# Shaping a minibinder against a phasin domain

Target, a phasin domain-containing protein from Hyphomicrobiales: MSEPIYQIPNEVRDFAEKSVEQARKAFEGFAGAAHKAIGSVETTTATFQVGAKDVSAKALGYAEANVNAAFDLAQKLLRAKDPQEVLQLQAEYVKSQVEAIQTQAKDLGAALQKATTGK

Starting binder, 86 residues: SKFLIKIIKKIMEVLEKLMEENKDDPKVQTVVKQMMEYAKLVEPLAEENEHDPGSPIRFYIAGQIIALLINVAVLMFDVEQMKKNQ

Computed backbone of the complex, before any changes:
Amino acid sequence: MSEPIYQIPNEVRDFAEKSVEQARKAFEGFAGAAHKAIGSVETTTATFQVGAKDVSAKALGYAEANVNAAFDLAQKLLRAKDPQEVLQLQAEYVKSQVEAIQTQAKDLGAALQKATTGK
Amino acid sequence: SKFLIKIIKKIMEVLEKLMEENKDDPKVQTVVKQMMEYAKLVEPLAEENEHDPGSPIRFYIAGQIIALLINVAVLMFDVEQMKKNQ
């Protein structure tokens, strides 16, 4: 291999992977609390509040998917064998997220507008 | 809502510092610029919603910020490993 070998000591990699897993678990706890808070709004029932609740659930779902994709990338990067693999994984991730943001932001904007003008 | 904007700007500040500290490494420049591109897509969403703290979209923006924080932390680790290999 003519390029610098991208070697991470096993102890450092294991610590980093544990840290990523701890962050993922913290996010899951936060998301669970957010889901519960959204659920509580349902019991107070107003047409506008029902629409905002649906948009909130959709937004949280996209957030969970995007954060999980970031954690998945992080795990792949920690096991990358060289800088070329890091660049490739990073480029694929950014391309995917740029496309996702465009679709998700448009969908959320439309859903929010519908909630504020209708049910 | 200003809280989310402050975090995004802090992320961009960290990315700018990484570019400056590694200005002679084109691989680091490429990766950090890609992350900056991602952060720049999130910033206007946070700005559009800064005056509406009750906006349901705040969950989405927070998720993007968390994703950025995760990726920046890993990027900083990878840059340190690249420095060790010269």

The site is largely helical and hydrophobic, running from the target's N-terminal loop around Tyr6 to Leu112, with polar residues such as Asn66, Gln97 and Gln104 along the way. The binder engages it through helices 2 and 3 and the loop between them.

All structures and binding effects here are model predictions, not experimental findings. Each mutant alters the parent, the best binder so far, and is compared with it.

## Mutant 1

Problem: Binder Lys27 touches target Pro83, Ile66 touches Phe27 and Val67, Ile70 touches Ala70 and Phe71, and Gln81 touches Tyr6 and Ile8. What does K27R+I66M+I70L+Q81H do?

Solution: The modelled interface deteriorates sharply. Binder Arg27 reaches target Gln84 and Leu87, but the other three replacements make little or no contact. Lost hydrophobic packing along helix 3 is a likely cause.

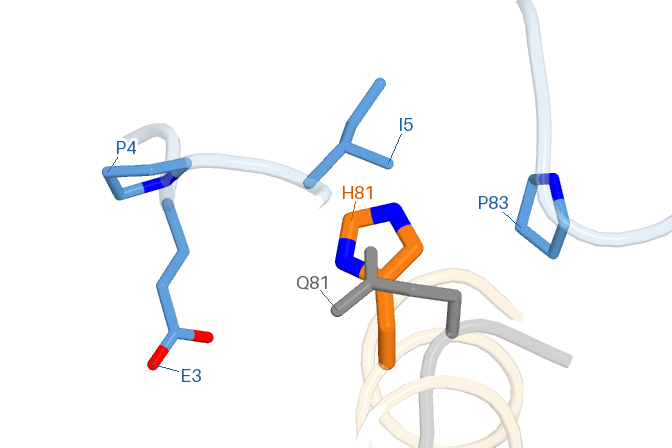
Q81H near target Ile5 and Pro83, with the old binder overlaid on the new pose (old side chain gray, new orange, target blue). Each close-up shows one of several predicted models, with close polar atoms joined by dashes; the text counts only contacts that most of the models share.

## Mutant 2

Problem: Binder Met35, Glu37 and Leu45, on helix 2, only graze the target, while Ile66 rests on target Phe27 and Val67. How does M35E+E37R+L45I+I66F fare?

Solution: It performs about the same in silico, and the parent stays. The helix 2 contacts remain marginal. Binder Phe66 keeps both partners and adds target Phe71, suggesting room for an aromatic ring.

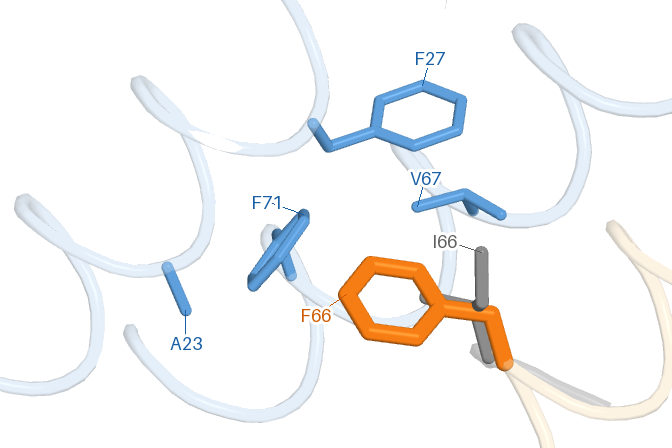
I66F beside target Phe27, Val67 and Phe71.

## Mutant 3

Problem: Binder Tyr38 lies against target Tyr93, Gln97 and Ile101, and Phe77 against Ile8, Val12 and Leu78. Binder Asn71 and Asp78 hydrogen-bond to target Tyr93 and Tyr6, respectively. What follows from Y38S+N71T+F77L+D78R?

Solution: The set is expected to hurt badly. Binder Thr71 still packs and Arg78 bonds to the target backbone, but Ser38 and Leu77 lose nearly all contact. The two missing rings probably leave hydrophobic surface uncovered.

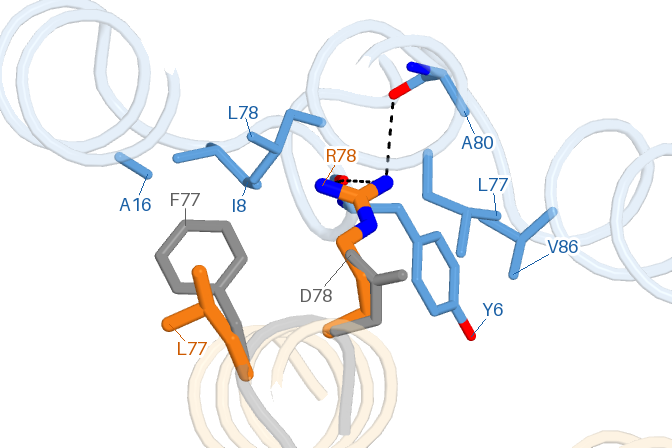
D78R and F77L near target Tyr6, Ile8, Leu78 and Ala80.

## Mutant 4

Problem: Binder Tyr38 and Leu41 share target Ile101, with Leu41 also on Val98. Binder Asp78 bonds to target Tyr6, and Asn85 to the Ile5 backbone. What about Y38A+L41V+D78Q+N85F?

Solution: It underperforms in silico. Binder Phe85 finds target Pro9, but both hydrogen bonds vanish. Binder Ala38 loses contact and Val41 keeps only target Ile101, so these smaller side chains may fall short.

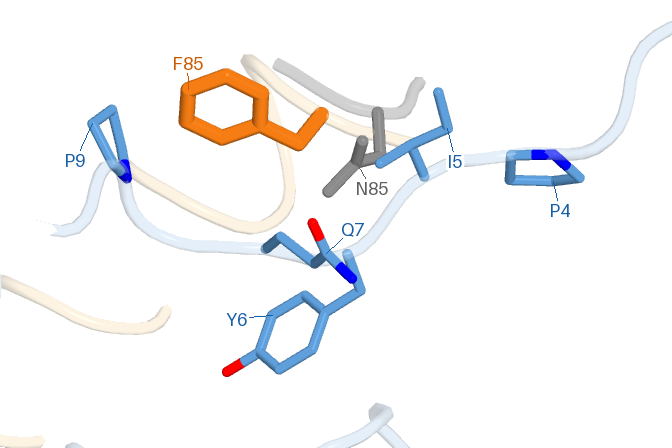
N85F near target Ile5 and Pro9.

## Mutant 5

Problem: Binder Ala67 sits loosely by target Asn66, Val67, Ala70 and Tyr93, while Gln81 contacts Tyr6 and Ile8. What is the effect of A67K+Q81S?

Solution: The modelled interface deteriorates severely, with no reliable binding arrangement. Lysine may bury an unpaired charge, or serine may be too short to reach the target's loop.

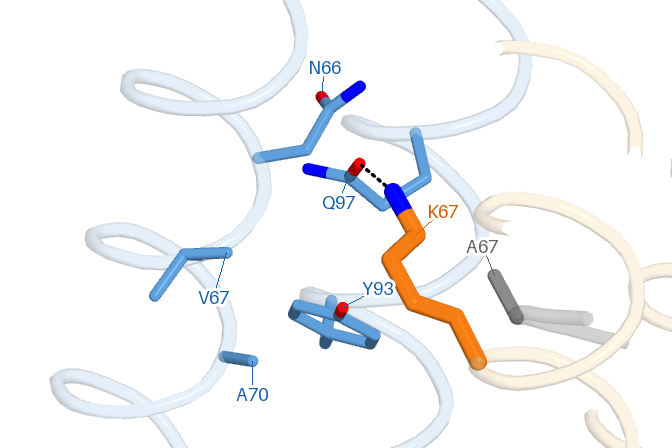
A67K beside target Asn66, Ala70 and Tyr93.

## Mutant 6

Problem: Binder Glu37 brushes target Val94 and Val98, Phe59 touches Ala59, Ala67 brushes Tyr93 and its neighbors, and Ile70 meets Ala70 and Phe71. How does E37L+F59M+A67N+I70L compare?

Solution: It underperforms in silico, and the binder shifts. Binder Leu37 packs against target Val98 and Asn67 bonds to Tyr93, but Met59 and Leu70 lose their hold. Leucine again loses contact at position 70, hinting that shape matters alongside hydrophobicity.

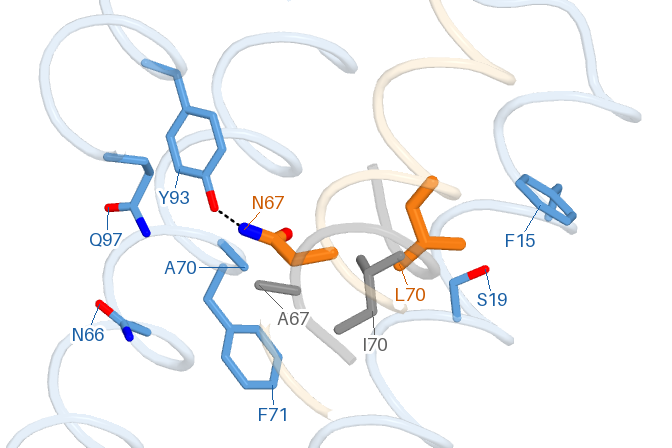
A67N and I70L near target Ala70, Phe71 and Tyr93.

## Mutant 7

Problem: Binder Glu37 is peripheral, whereas Pro56, in the loop before helix 3, nestles against target Val55, Ser56 and Leu112. What does E37W+P56S bring?

Solution: The pair is expected to hurt greatly, and the binder cannot be placed with confidence. Proline's rigid ring may shape this loop, although the bulky tryptophan could also be responsible.

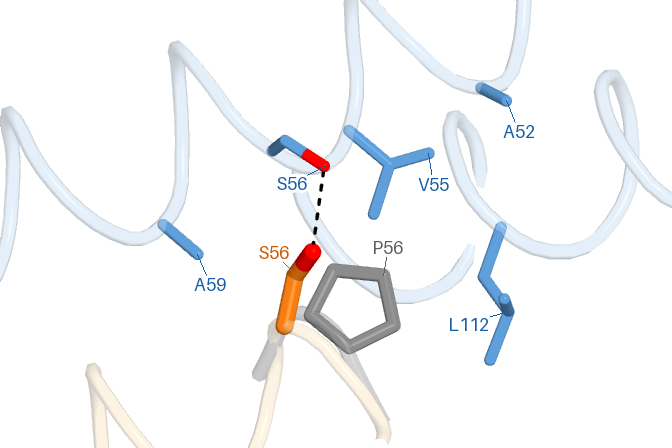
P56S near target Val55, Ser56 and Leu112.

## Mutant 8

Problem: Binder Lys27 contacts target Pro83, and Glu37 skims Val94 and Val98. Does K27R+E37R matter?

Solution: The modelled interface is essentially unchanged, so the parent stays. Both arginines touch the target only lightly, as edge residues might. This suggests that mutant 1 suffered mainly from its other mutations.

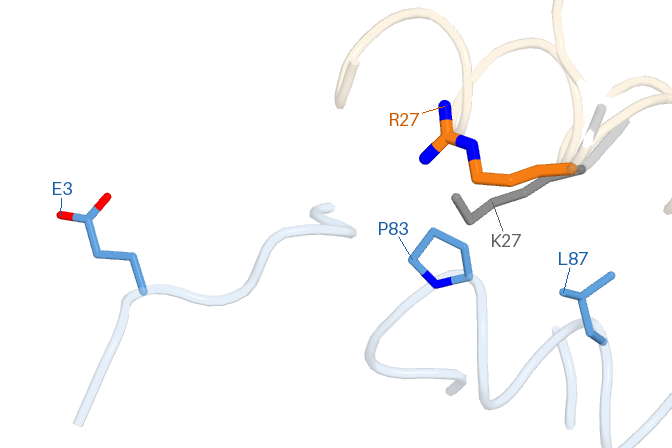
K27R near target Pro83 and Leu87.

## Mutant 9

Problem: Binder Val31 touches target Leu87, and Pro56 touches Val55, Ser56 and Leu112. Binder Phe77 and Gln81 both meet target Ile8. What happens with V31L+P56W+F77I+Q81S?

Solution: It underperforms heavily in silico, leaving the binding geometry uncertain. Losing the proline or the aromatic ring at position 77 would fit earlier results, but neither is tested alone.

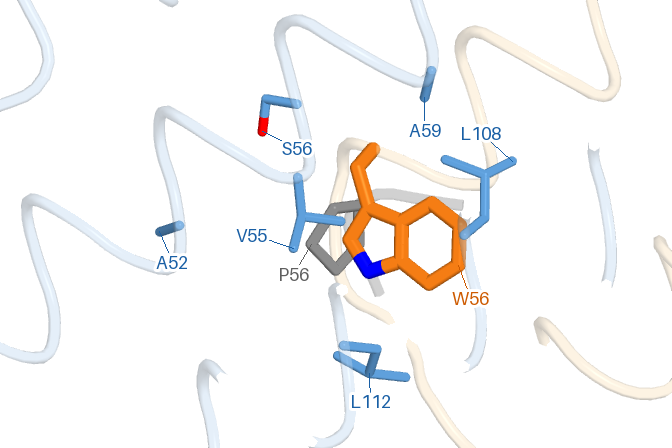
P56W near target Val55, Ser56 and Leu112.

## Mutant 10

Problem: Binder Gln34 meets target Gln90 and Ala91, Tyr38 covers Ile101, and Glu47 has no lasting contact. Binder Tyr60 lies among target Ala59, Tyr62 and Leu108 and bonds to Gln104. How does Q34A+Y38Q+E47K+Y60Q fare?

Solution: The modelled interface deteriorates drastically, and no dependable placement emerges. Two polar glutamines probably cannot replace the broad packing faces of two rings.

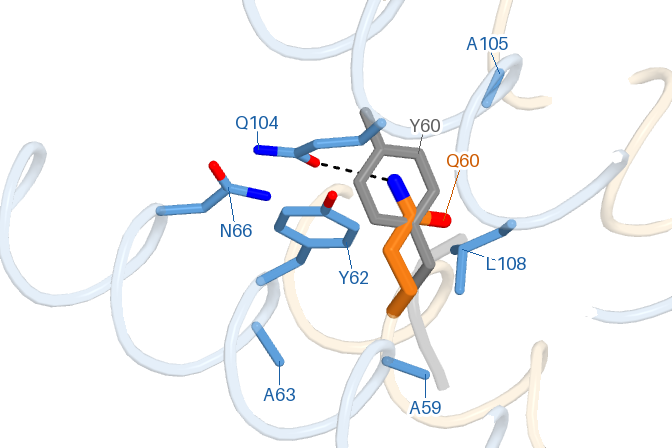
Y60Q among target Tyr62, Gln104 and Leu108.

## Mutant 11

Problem: Binder Ile66 and Ile70 cover target Phe27, Val67, Ala70 and Phe71. Binder Asn71 bonds to target Tyr93, and Asn85 to the Ile5 backbone. What does I66R+I70Y+N71R+N85L do?

Solution: It is expected to hurt, and the binder moves. Binder Arg71 bonds to target Gln90 and Leu85 meets Pro83, but Arg66 and Tyr70 disengage. These gains apparently cannot repay the lost hydrophobic contacts.

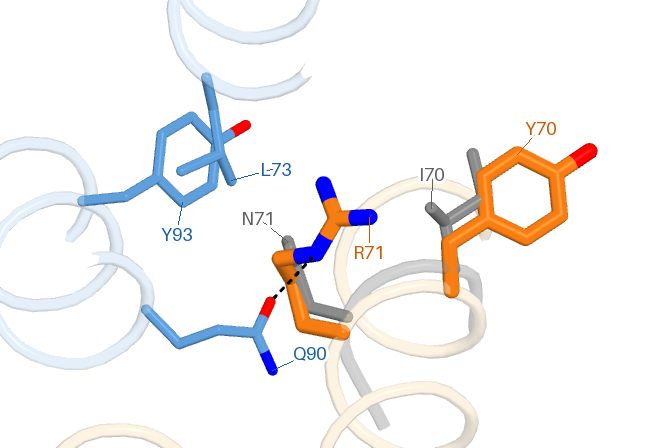
N71R and I70Y near target Leu73, Gln90 and Tyr93, with the old binder overlaid on the new pose.

## Mutant 12

Problem: Binder Tyr38 and Gln64 flank target Ile101, Ile66 touches Phe27 and Val67, and Asn71 bonds to Tyr93. What follows from Y38L+Q64S+I66V+N71W?

Solution: This mutant underperforms by a wide margin in silico, with no trustworthy arrangement. Three side chains shrink while a small polar one becomes bulky, so gaps and crowding are both plausible.

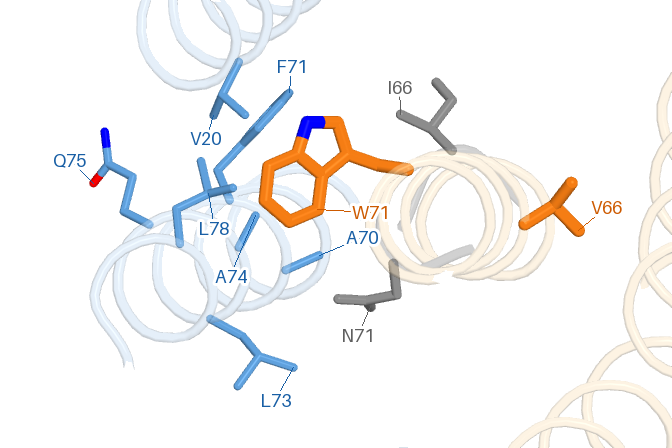
N71W and I66V near target Ala70, Phe71 and Leu73, with the mutant overlaid on the parent's pose.

## Mutant 13

Problem: Binder Leu41 rests on target Val98 and Ile101, and binder Phe59 on target Ala59. What about L41Y+F59M?

Solution: The modelled interface deteriorates steeply, and the binder's position is unresolved. Tyrosine may crowd the target helix, while flexible methionine may replace a flat ring poorly.

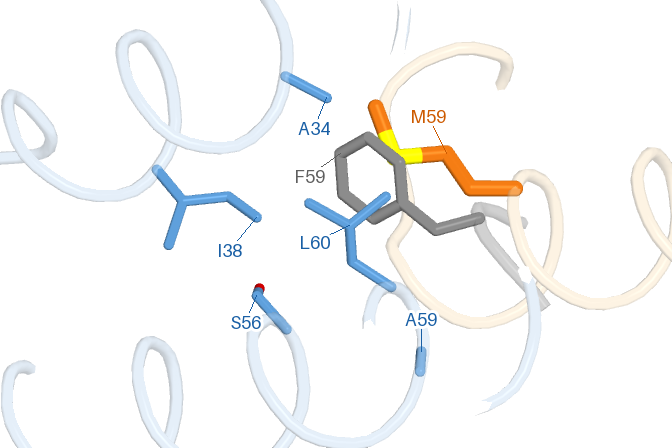
F59M near target Ala34, Ile38, Ala59 and Leu60.

## Mutant 14

Problem: Binder Met35 grazes target Gln90. Binder Tyr60 contacts target Ala59, Tyr62, Gln104 and Leu108, hydrogen-bonding to Gln104. What is the effect of M35L+Y60F?

Solution: The pair outperforms the parent in silico and is carried forward. Binder Leu35 packs against target Val94, while Phe60 gives up the hydrogen bond, keeps its neighbors and adds Ala105. Binder Asp25 also gains a bond to target Gln84. Closer nonpolar packing at either mutated position may explain the gain.

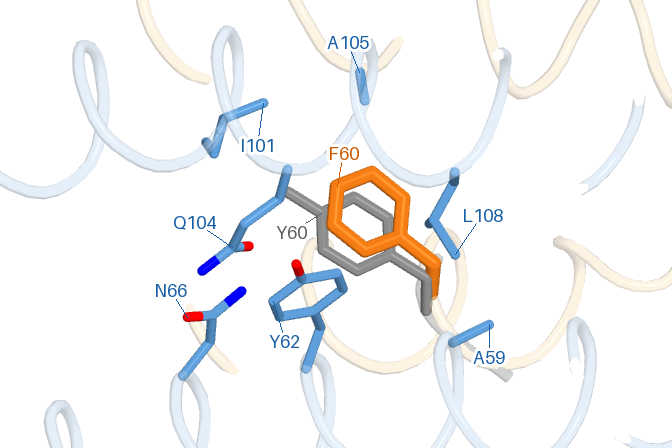
Y60F among target Tyr62, Gln104, Ala105 and Leu108.

## Mutant 15

Problem: Binder Val28 touches target Leu87, Gln34 bonds to the Ala91 backbone, Leu35 touches Val94, and Ile70 meets Ala70 and Phe71. How does V28Y+Q34W+L35F+I70W compare?

Solution: It is expected to hurt substantially. All four rings find contacts, but binder Trp70 trades its old partners for target Ala74, and hydrogen bonds to target Gln84, Gln90 and Ala91 disappear. The added bulk probably disturbs the fit.

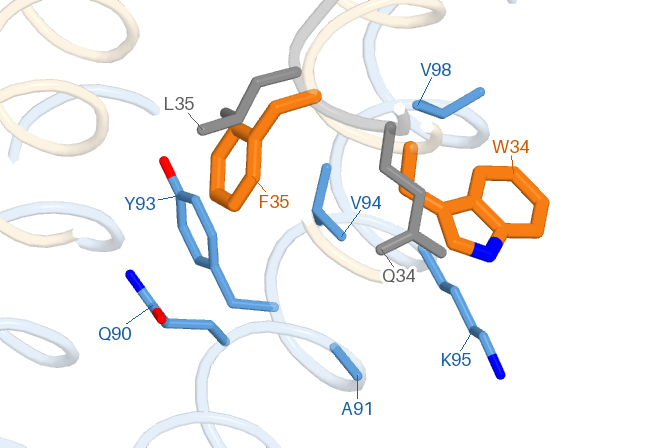
Q34W and L35F near target Tyr93, Val94, Lys95 and Val98.

## Mutant 16

Problem: In this parent, binder Gln81 just reaches target Ile8, and Asn85 bonds to the Ile5 backbone. What does Q81Y+N85H bring?

Solution: The modelled interface deteriorates markedly. Binder Tyr81 packs against target Tyr6 and Pro83, but His85 loses contact, and distant bonds to target Gln84 and Ala91 go too. The local contacts do not fully explain so large a loss.

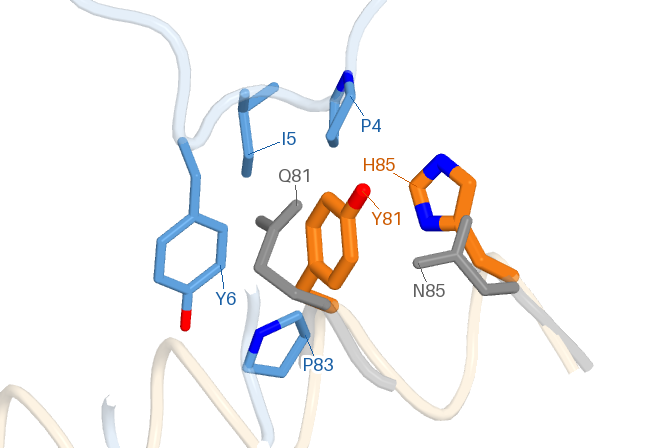
Q81Y and N85H near target Ile5, Tyr6 and Pro83, with the old binder overlaid on the new pose.

## Mutant 17

Problem: Binder Ile57 touches target Leu108, and Phe59 now lies among Ala34, Ile38, Ser56, Ala59 and Leu60. Binder Ala67 sits loosely near target Tyr93, and Asn85 bonds to Ile5. What happens with I57F+F59Y+A67E+N85H?

Solution: The modelled interface improves, making this the new parent. Binder Phe57 adds target Gly109 and Leu112, Tyr59 adds Phe30, and His85 meets Tyr6. Binder Glu67 accepts hydrogen bonds from target Tyr93 and Gln97, which lysine could not do. Broader packing and these bonds may share the credit. The shared N85H also casts suspicion on Q81Y in mutant 16.

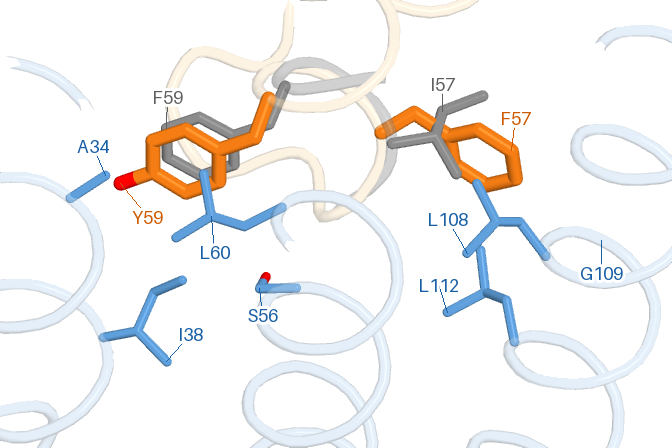
F59Y and I57F near target Ile38, Leu60, Leu108 and Leu112.

## Mutant 18

Problem: Binder Gly54, in the loop, has no lasting contact. Binder Gln64 bonds to target Asn66, Val74 touches Ala74 and Leu77, and Asp78 now touches Pro83 and Val86. How does G54D+Q64R+V74L+D78T fare?

Solution: The set is expected to help and is kept. Binder Arg64 bonds to target Gln97 and Gln104, though Glu67 loses its Gln97 bond. Binder Leu74 adds target Leu73 and Gln90, Thr78 meets Val86 and Leu87, and Asp54 stays clear. Longer reach at 64 and 74 and an uncharged side chain at 78 could all contribute.

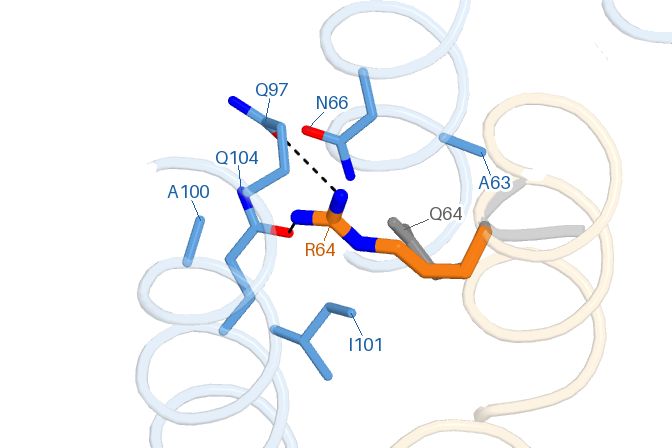
Q64R near target Asn66, Gln97, Ile101 and Gln104.

## What this target wants

Mutant 18 is the best design overall. It far outperforms the start in silico, and its interface is predicted with confidence.

Final binder: SKFLIKIIKKIMEVLEKLMEENKDDPKVQTVVKQLMEYAKLVEPLAEENEHDPDSPFRYFIAGRIIELLINVALLMFTVEQMKKHQ

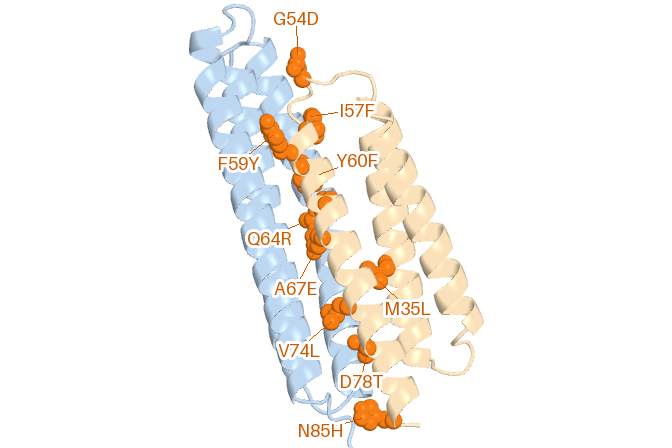
The final complex, with the target pale blue, the binder pale orange and side chains that differ from the start as orange spheres.

The predictions favor a long hydrophobic face, although mutations tested together leave individual contributions uncertain. On the binder, they favor rings at 57, 59 and 60 against target Leu112, Leu60 and Leu108, with Tyr38 over target Ile101 and Phe77 by target Ile8 and Leu78. Medium aliphatic side chains suit binder positions 35, 41, 66, 70 and 74, with phenylalanine also tolerated at 66.

Polar groups are favored where they find partners: binder Arg64 with target Gln97 and Gln104, Glu67 with target Tyr93, and Asn71 with target Gln90. Binder edge positions 27 and 37 tolerate arginine without a predicted gain.

The predictions argue against shrinking binder Tyr38 or Phe77, replacing Pro56, Ile70, Asn71 or Gln81, putting methionine at 59 or positive charge at 66 or 67, and crowding helix 2 with several large rings.